# A minibinder interface on adenosylmethionine decarboxylase

The target is adenosylmethionine decarboxylase from Bacteroidota.

Target sequence: MNYTPGLHVLAEISTDATHLLADYAPLRQFYAERIGAYGLQAVGEVFHPFEGGGFTGVICLTESHLAVHTWPEFGLLTFDVYLSNFRRVNDGKARHLLEDTLSFFKATRYTSHEVRR

Starting binder: NPLYFDFKLPEEEQKKQIKEMFEEYVKDFDGDAPLAFQAVASSIFVNYIKQKASEEKLKKALDLLKDYFKKRKKELEKEKKEKEKNQ

Backbone model:
Amino acid sequence: MNYTPGLHVLAEISTDATHLLADYAPLRQFYAERIGAYGLQAVGEVFHPFEGGGFTGVICLTESHLAVHTWPEFGLLTFDVYLSNFRRVNDGKARHLLEDTLSFFKATRYTSHEVRR
Amino acid sequence: NPLYFDFKLPEEEQKKQIKEMFEEYVKDFDGDAPLAFQAVASSIFVNYIKQKASEEKLKKALDLLKDYFKKRKKELEKEKKEKEKNQ
């Protein structure tokens, strides 16, 4: 069986829908549904609003993570996901989570970077 | 192999660690500050797990990082304006 190191996807994302950058509750619910749909398991989470607006959301998955940080004042968010390939190749799920995130935030522009880990 | 972020250090030393990591990543990403932010945030999260730090310490560390990023972004914008004015 060939082992592929896990995929770490990082992105910077711009959006005009700044109301989506202000309140983490819709995003938290969205990710819970998407994580479930992909057969991934959340084992913990931290959502933390910033003084002055925006939030951080980090979701701990089994040997993996997903995180978003937002700045409504800049129309900006950053995203990363790392999915371990310990039991199966999860590269497609990592890339789909980026696509899901772009769609949720109504992205107008983004830059992404992939790193094997 | 050393820890890049140490949750046991005083706040001023944590700020130094954040600055060092951020400036290293911003070089790696050809000046892309948002990607550097995310890389530092990921490193802080890894260390949060490894050091078994409290949730409150994680939140504080992320606040320090966001404060640094916001100021650094302003500096870059100011430097760009000054460069354009002098040209």
């Amino acid at each position: 069986m060939n082992y592929t190191p896990g995929l770490h996807v990082l992105a910077e994302i711009s959006t005009d829908a700044t109301h989506l950058l202000a309140d983490y509750a819709p995003l938290r619910q969205f990710y819970a549904e998407r994580i479930g749909a992909y057969g991934l398991q959340a084992v913990g989470e931290v959502f933390h609003p910033f003084e002055g607006g925006g939030f951080t959301g980090v979701i701990c998955l089994t040997e993996s993570h997903l995180a978003v940080h937002t700045w409504p004042e800049f129309g900006l968010l950053t995203f990363d996901v790392y999915l371990s390939n310990f039991r199966r190749v999860n590269d497609g799920k990592a890339r789909h989570l980026l696509e899901d995130t772009l769609s949720f935030f109504k992205a107008t522009r983004y830059t992404s970077h992939e790193v094997r880990r | 192999n050393p820890l890049y972020f140490d949750f046991k250090l005083p706040e001023e030393e944590q700020k130094k660690q954040i600055k060092e990591m951020f400036e290293e990543y911003v070089k790696d990403f050809d000046g892309d500050a948002p990607l550097a932010f995310q890389a530092v945030a990921s490193s802080i999260f890894v260390n949060y797990i490894k050091q078994k730090a409290s949730e409150e310490k994680l939140k504080k560390a992320l606040d320090l990082l966001k404060d640094y990023f916001k100021k650094r972004k302003k500096e870059l914008e100011k430097e760009k304006k000054e460069k354009e004015k002098n040209q």

All structures here are computed, and the effect of each substitution is inferred from those predictions rather than measured.

## Around the target's H69 and W71

The first mutant is F37Y + K59R. F37, in binder helix 2, rests on target H69 and W71, while K59, in helix 3, lies against target H48. It ranks far worse than the starting design. The binder shifts, and neither new side chain keeps a steady contact. Either substitution could be responsible.

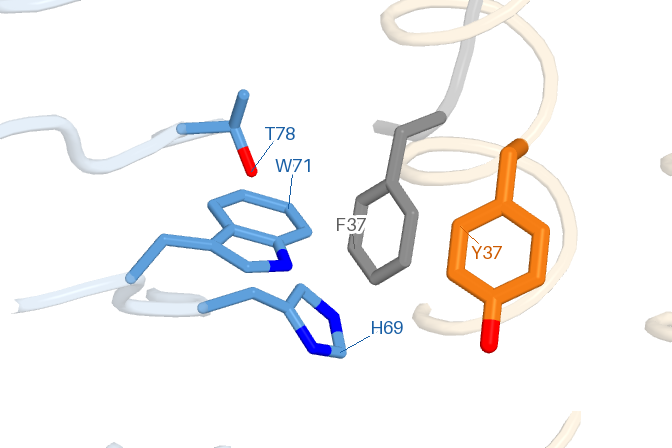
F37Y near target H69, W71 and T78, with the old side chain gray, the new one orange and target residues blue. These views use one predicted model apiece and draw its polar contacts as dashes; the text follows the consensus of the predictions, so the two can differ.

F37W changes that same contact with target H69 and W71 on its own, and ranks worse. The tryptophan still reaches both residues, but the binder moves and its F45 loses target C60. The larger ring probably cannot fit without displacing the helix.

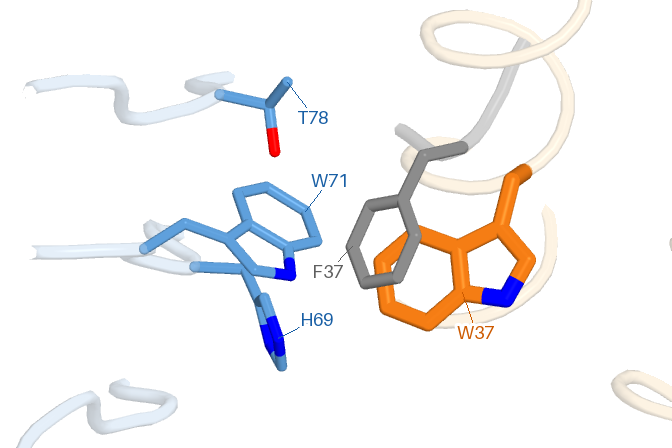
F37W with target H69, W71 and T78.

K66N replaces a helix 3 lysine that touches target F50 and W71 and hydrogen-bonds to the backbone of target T70. This is predicted to stabilize the complex, and it becomes the current lead. Asparagine keeps the F50 contact and hydrogen-bonds to W71. A short, neutral amide may suit this aromatic patch better than a long, charged chain.

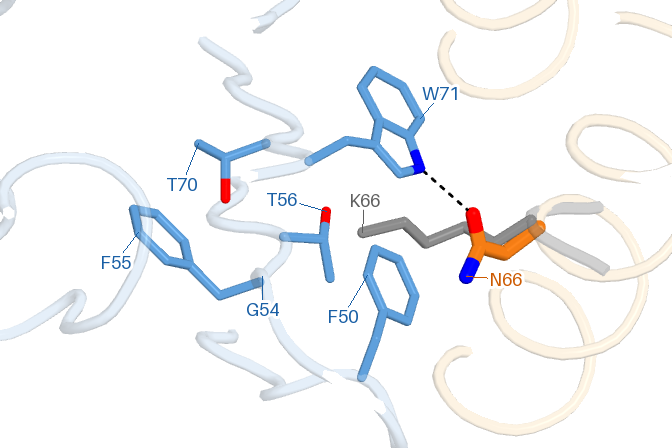
K66N among target residues including F50, T56, T70 and W71.

In P34S + K73F, the helix 2 proline originally contacts target E12 and L76, and the helix 3 lysine contacts target F74. The pair ranks below the current lead. Serine hydrogen-bonds to E12, and phenylalanine covers F74 and L76, but binder Q38 loses its hydrogen bonds to target T78 and D80. That loss may outweigh the gains.

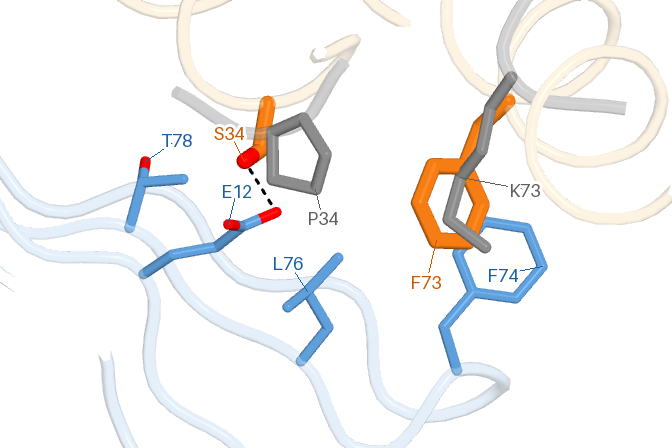
P34S + K73F with target E12, F74, L76 and T78.

L62W swaps out a helix 3 leucine that sits on target T56. The predicted complex is strongly destabilized. Tryptophan reaches target F50 and H69 instead, the binder shifts, and its A41 comes off H69. The site seems too tight for so large a ring.

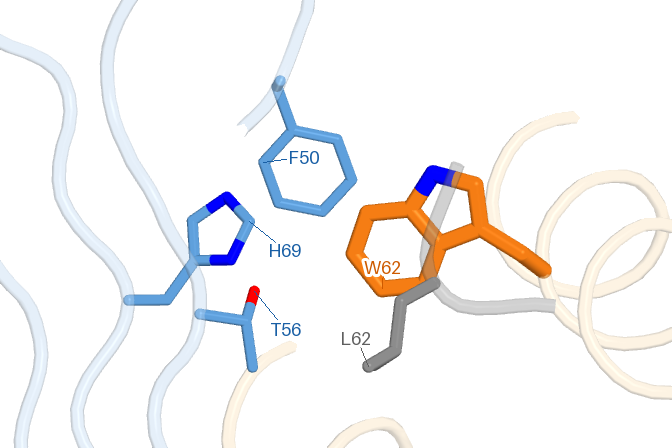
L62W with target F50, T56 and H69.

N66I replaces the asparagine that touches target F50 and hydrogen-bonds to target W71. It ranks far worse. The binder moves, leaving isoleucine without a steady partner. This branched, nonpolar side chain cannot make the hydrogen bond, which likely matters more here than added hydrophobicity.

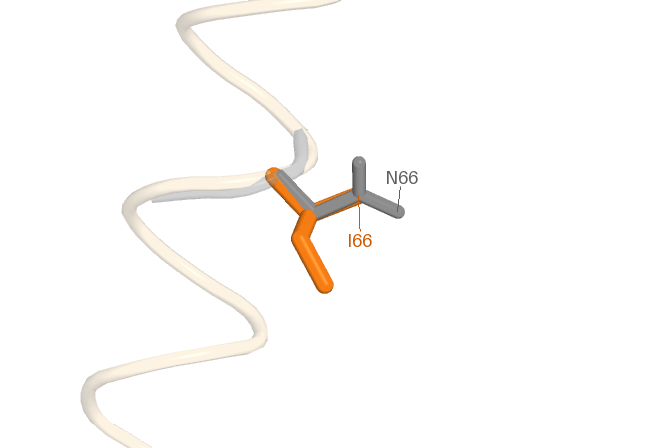
N66I, with the old binder laid onto the new pose and no target residue close enough to draw.

## Helix 2 and the target's strands

P2S + S43D alters an N-terminal loop residue and a helix 2 residue, neither in steady contact with the target. The mutant ranks better and takes over as the current lead, keeping N66. Both new side chains graze target R117. Aspartate could offer that arginine a favorable charge, but the contacts are faint and neither substitution is tested alone.

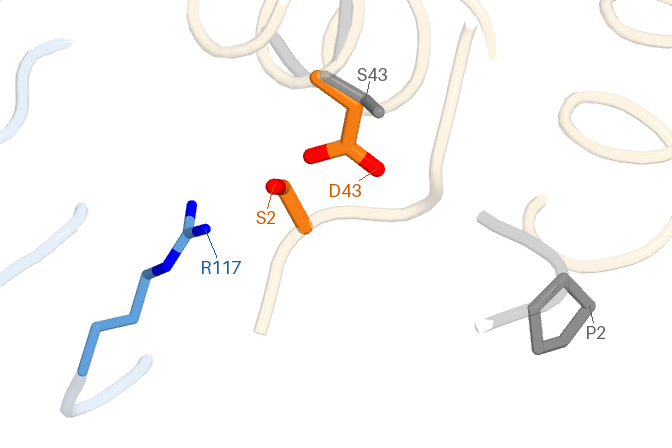
P2S + S43D near target R117, with the old binder laid onto the new pose.

Next is Q38K + A41S. Binder Q38 lies across target L10, T78, F79 and D80, hydrogen-bonding to T78 and D80, while A41 touches target H69. This is predicted to destabilize the complex greatly. Lysine keeps the same neighbors without the hydrogen bonds, and serine gains one to H69. Glutamine's amide can both donate and accept, so its loss is a plausible cause, though serine may contribute.

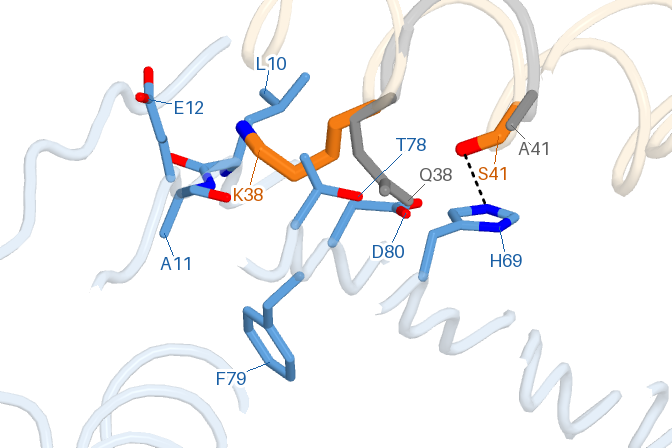
Q38K + A41S with target residues including L10, H69, T78 and D80.

A41V + D43N changes the alanine against target H69 and the aspartate near target R117. It falls far below the current lead. Valine only brushes target T56, V58 and A67, and asparagine has no steady contact. The lost charge could be the cost, as could valine's branching, which helices tend to dislike.

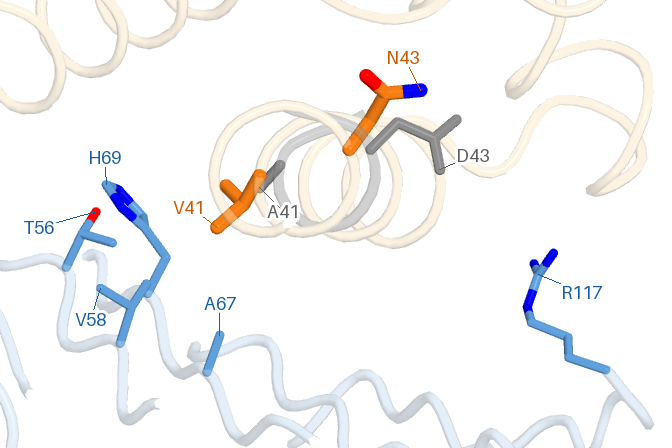
A41V + D43N with target T56, V58, A67, H69 and R117.

S42P removes a helix 2 serine that, in the current lead, hydrogen-bonds to target H65 and D80. The ranking is far worse. Proline just skims H65, and binder L35 loses target L10 and A11. Besides lacking the hydroxyl, proline probably distorts the helix.

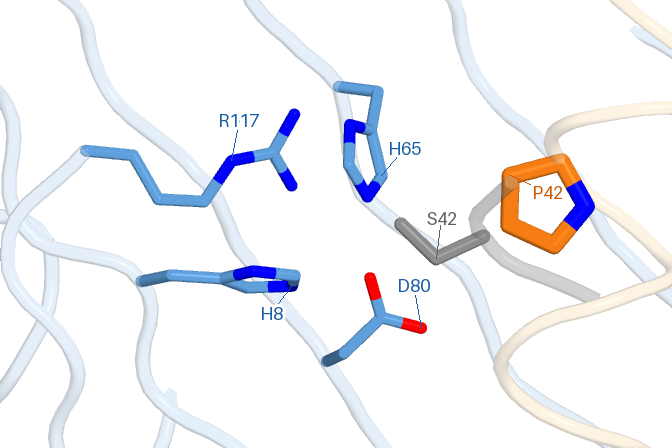
S42P with target H8, H65, D80 and R117.

## The aromatic patch and its rim

F37Y + F69W enlarges two binder rings: F37 on target H69 and W71, and F69 on target W71. Together they rank worse. Tyrosine adds a hydrogen bond to H69, and tryptophan extends to target F74 and L76. These gains don't explain the drop, although it fits the pattern of larger rings faring poorly at position 37.

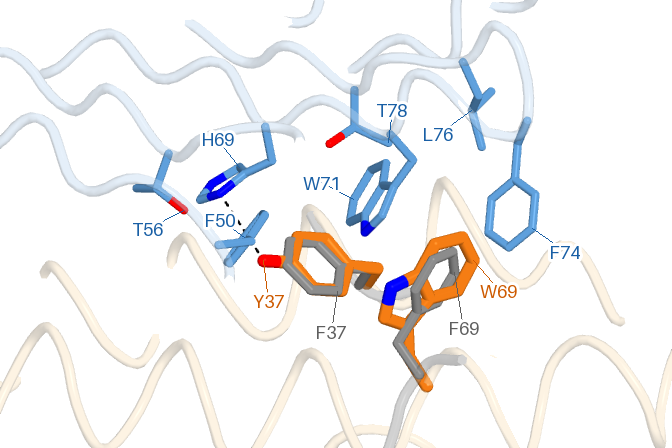
F37Y + F69W with target residues including H69, W71, F74 and L76.

F37E + K73R changes the ring on target H69 and W71 along with the lysine on target F74. The ranking is essentially unchanged, so the current lead stays. Glutamate keeps both contacts and hydrogen-bonds to target H69 and T78, while arginine stays on F74. Polar bonds may make up for the missing ring, unless arginine is masking a cost.

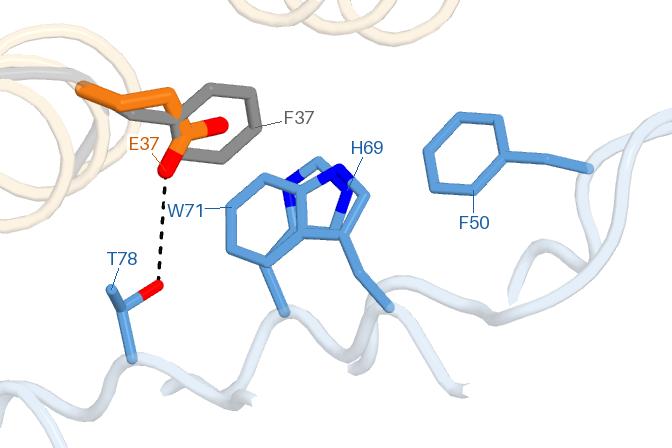
F37E with target F50, H69, W71 and T78.

E55M + K70H involves two helix 3 residues: E55 touches target V46, and K70 forms a salt bridge with target E73. The prediction is a less stable complex. Methionine stays on V46, while histidine hydrogen-bonds to E73 and touches target F74. Histidine is mostly neutral, so losing the charge pair is a reasonable suspect, though methionine isn't cleared.

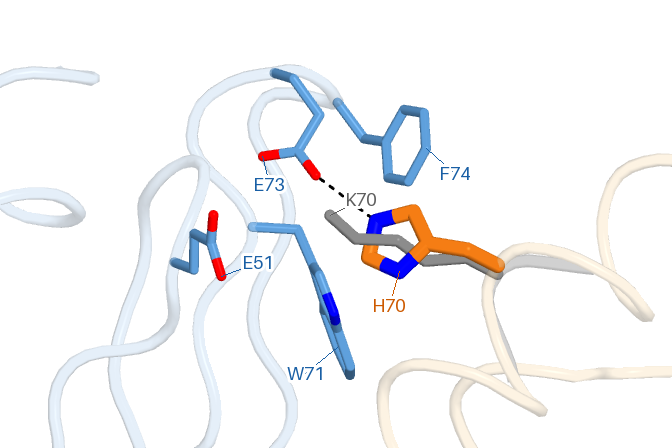
K70H with target E51, W71, E73 and F74.

## The edges and center of the interface

I49R replaces a helix 2 residue in only faint contact with target C60. It ranks about level with the current lead and is not kept. Arginine lies against C60 and hydrogen-bonds to the target backbone at L61 and S64. Meanwhile binder L35 and A41 lose target L10 and H69, respectively, perhaps cancelling the gain.

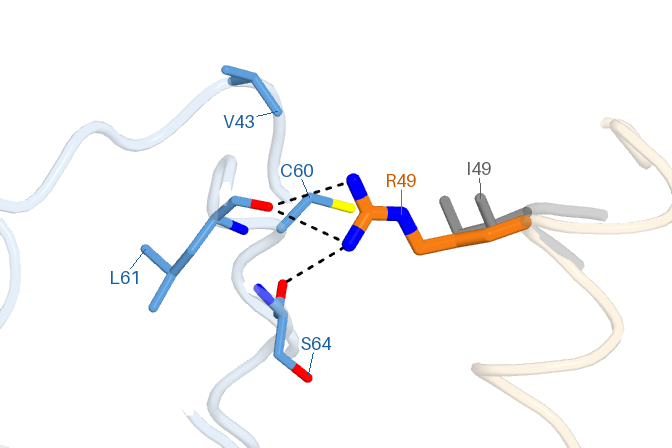
I49R with target V43, C60, L61 and S64.

A41L + K59N changes the alanine on target H69 and a lysine that now spans target V46 and H48. Predicted stability hardly changes, and neither is adopted. Leucine lightly touches target T56, V58, A67 and H69, and asparagine retains only H48. Since leucine is tolerated here, size alone is unlikely to explain the earlier drops involving position 41.

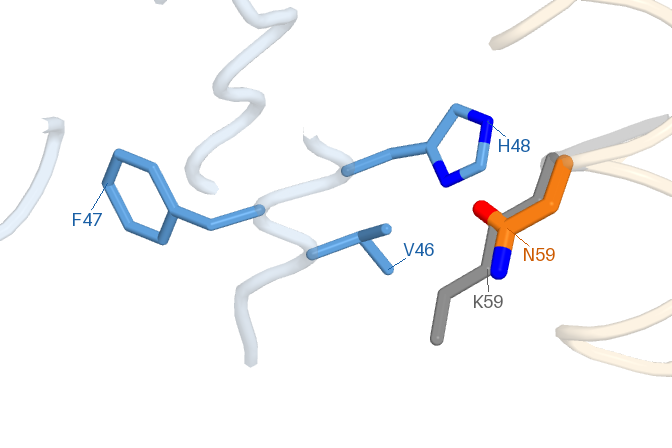
K59N with target V46, F47 and H48.

In A39F + L58Y, the helix 2 alanine starts out grazing target L10, and the helix 3 leucine rests on target V46. The result ranks about the same and is set aside. Phenylalanine makes fuller contact with L10 and tyrosine keeps V46, but binder F29 loses target H113. There seems to be room for rings, with no net reward.

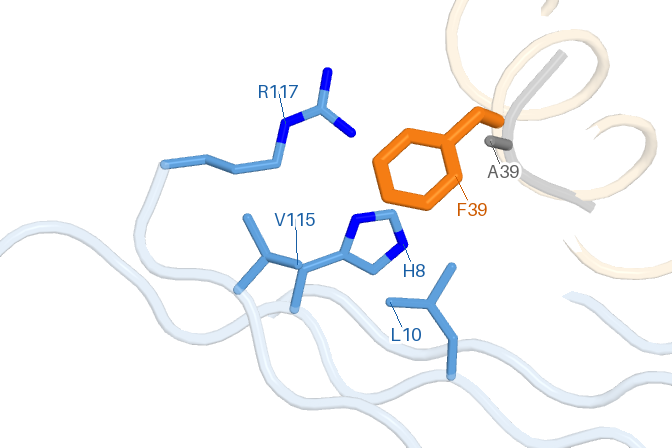
A39F with target H8, L10, V115 and R117.

Q38A + N66V removes both binder amides that hydrogen-bond to target T78, D80 and W71. This is predicted to destabilize the complex severely. Alanine touches only T78, valine only target F50, and binder S42 loses its bond to D80. The blame can't be divided, but the result agrees with earlier signs that these polar contacts matter.

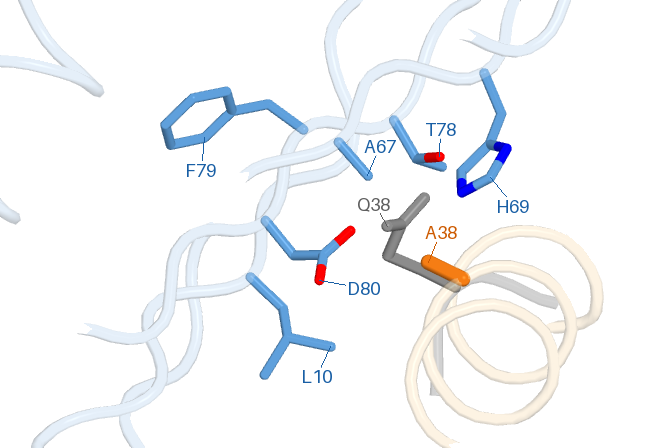
Q38A with target residues including L10, T78, F79 and D80.

F29Y adds a hydroxyl to the helix 1 ring that leans on target H113. It ranks neither clearly better nor worse, leaving the current lead in place. Tyrosine keeps that contact, and its hydroxyl apparently adds nothing useful.

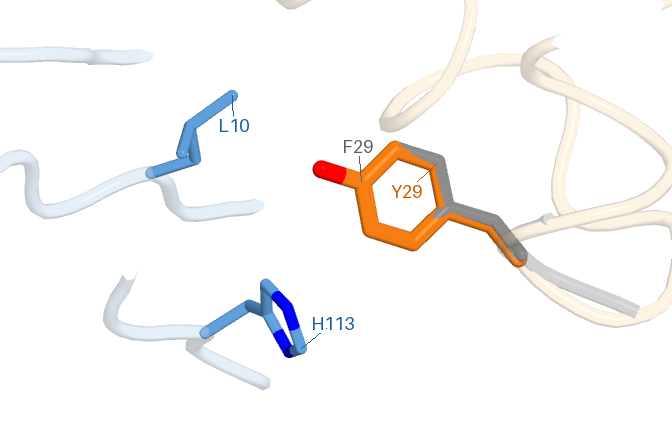
F29Y with target L10 and H113.

F37W is now tried on the current lead, where F37 still meets target H69 and W71. It again ranks worse. Tryptophan keeps both and adds target T56, but binder L35 and Q38 lose target L10, and A41 loses H69. Once more, the extra bulk appears to disturb neighboring contacts.

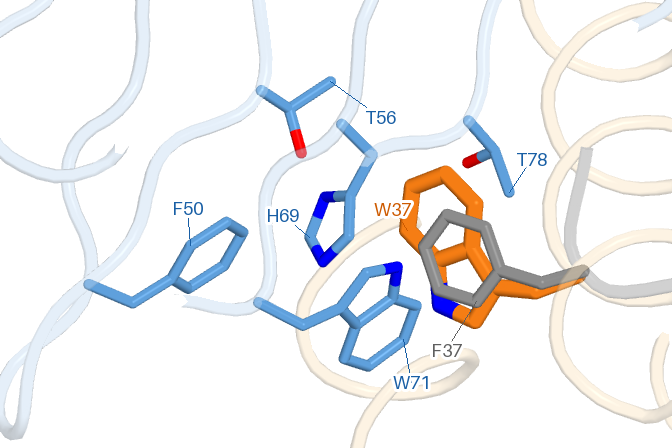
F37W with target F50, T56, H69, W71 and T78.

## The interface as a whole

The best design carries P2S + S43D + K66N and ranks far better than the start.

Final binder: NSLYFDFKLPEEEQKKQIKEMFEEYVKDFDGDAPLAFQAVASDIFVNYIKQKASEEKLKKALDLLNDYFKKRKKELEKEKKEKEKNQ

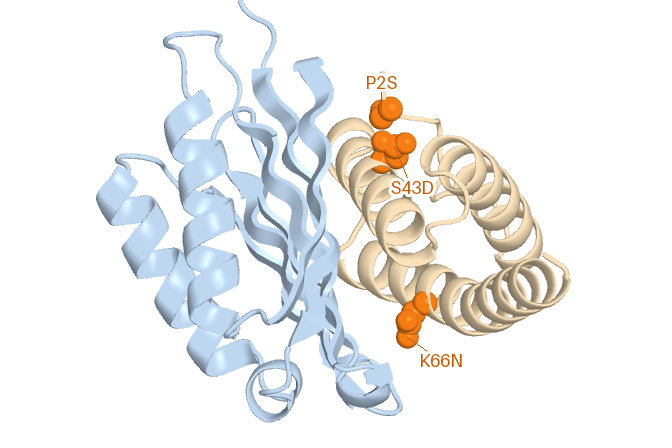
The final complex, with the target pale blue, the binder pale orange and side chains that differ from the start as orange spheres.

Binder helices 2 and 3 carry most of the modelled interface. The predictions favor compact polar side chains at its hydrogen-bonding sites: Q38 for target T78 and D80, S42 for target H65 and D80, and N66 for target W71. They also lean toward K70 opposite target E73 and D43 near target R117, though that evidence comes from paired substitutions.

For nonpolar contacts, the predictions favor moderate size: L62 on target T56 and F37 on target H69 and W71, with glutamate a possible alternative at 37. Binder L35, F45 and F69 cover target L10, V58 and W71, respectively, but none is varied alone. Binder positions 29, 39, 49 and 58 accept the replacements tried without clear gain.

The predictions disfavor tryptophan at binder positions 37 and 62, proline at 42 and branched nonpolar residues at 66. A new contact tends not to pay off when it disturbs the existing fit.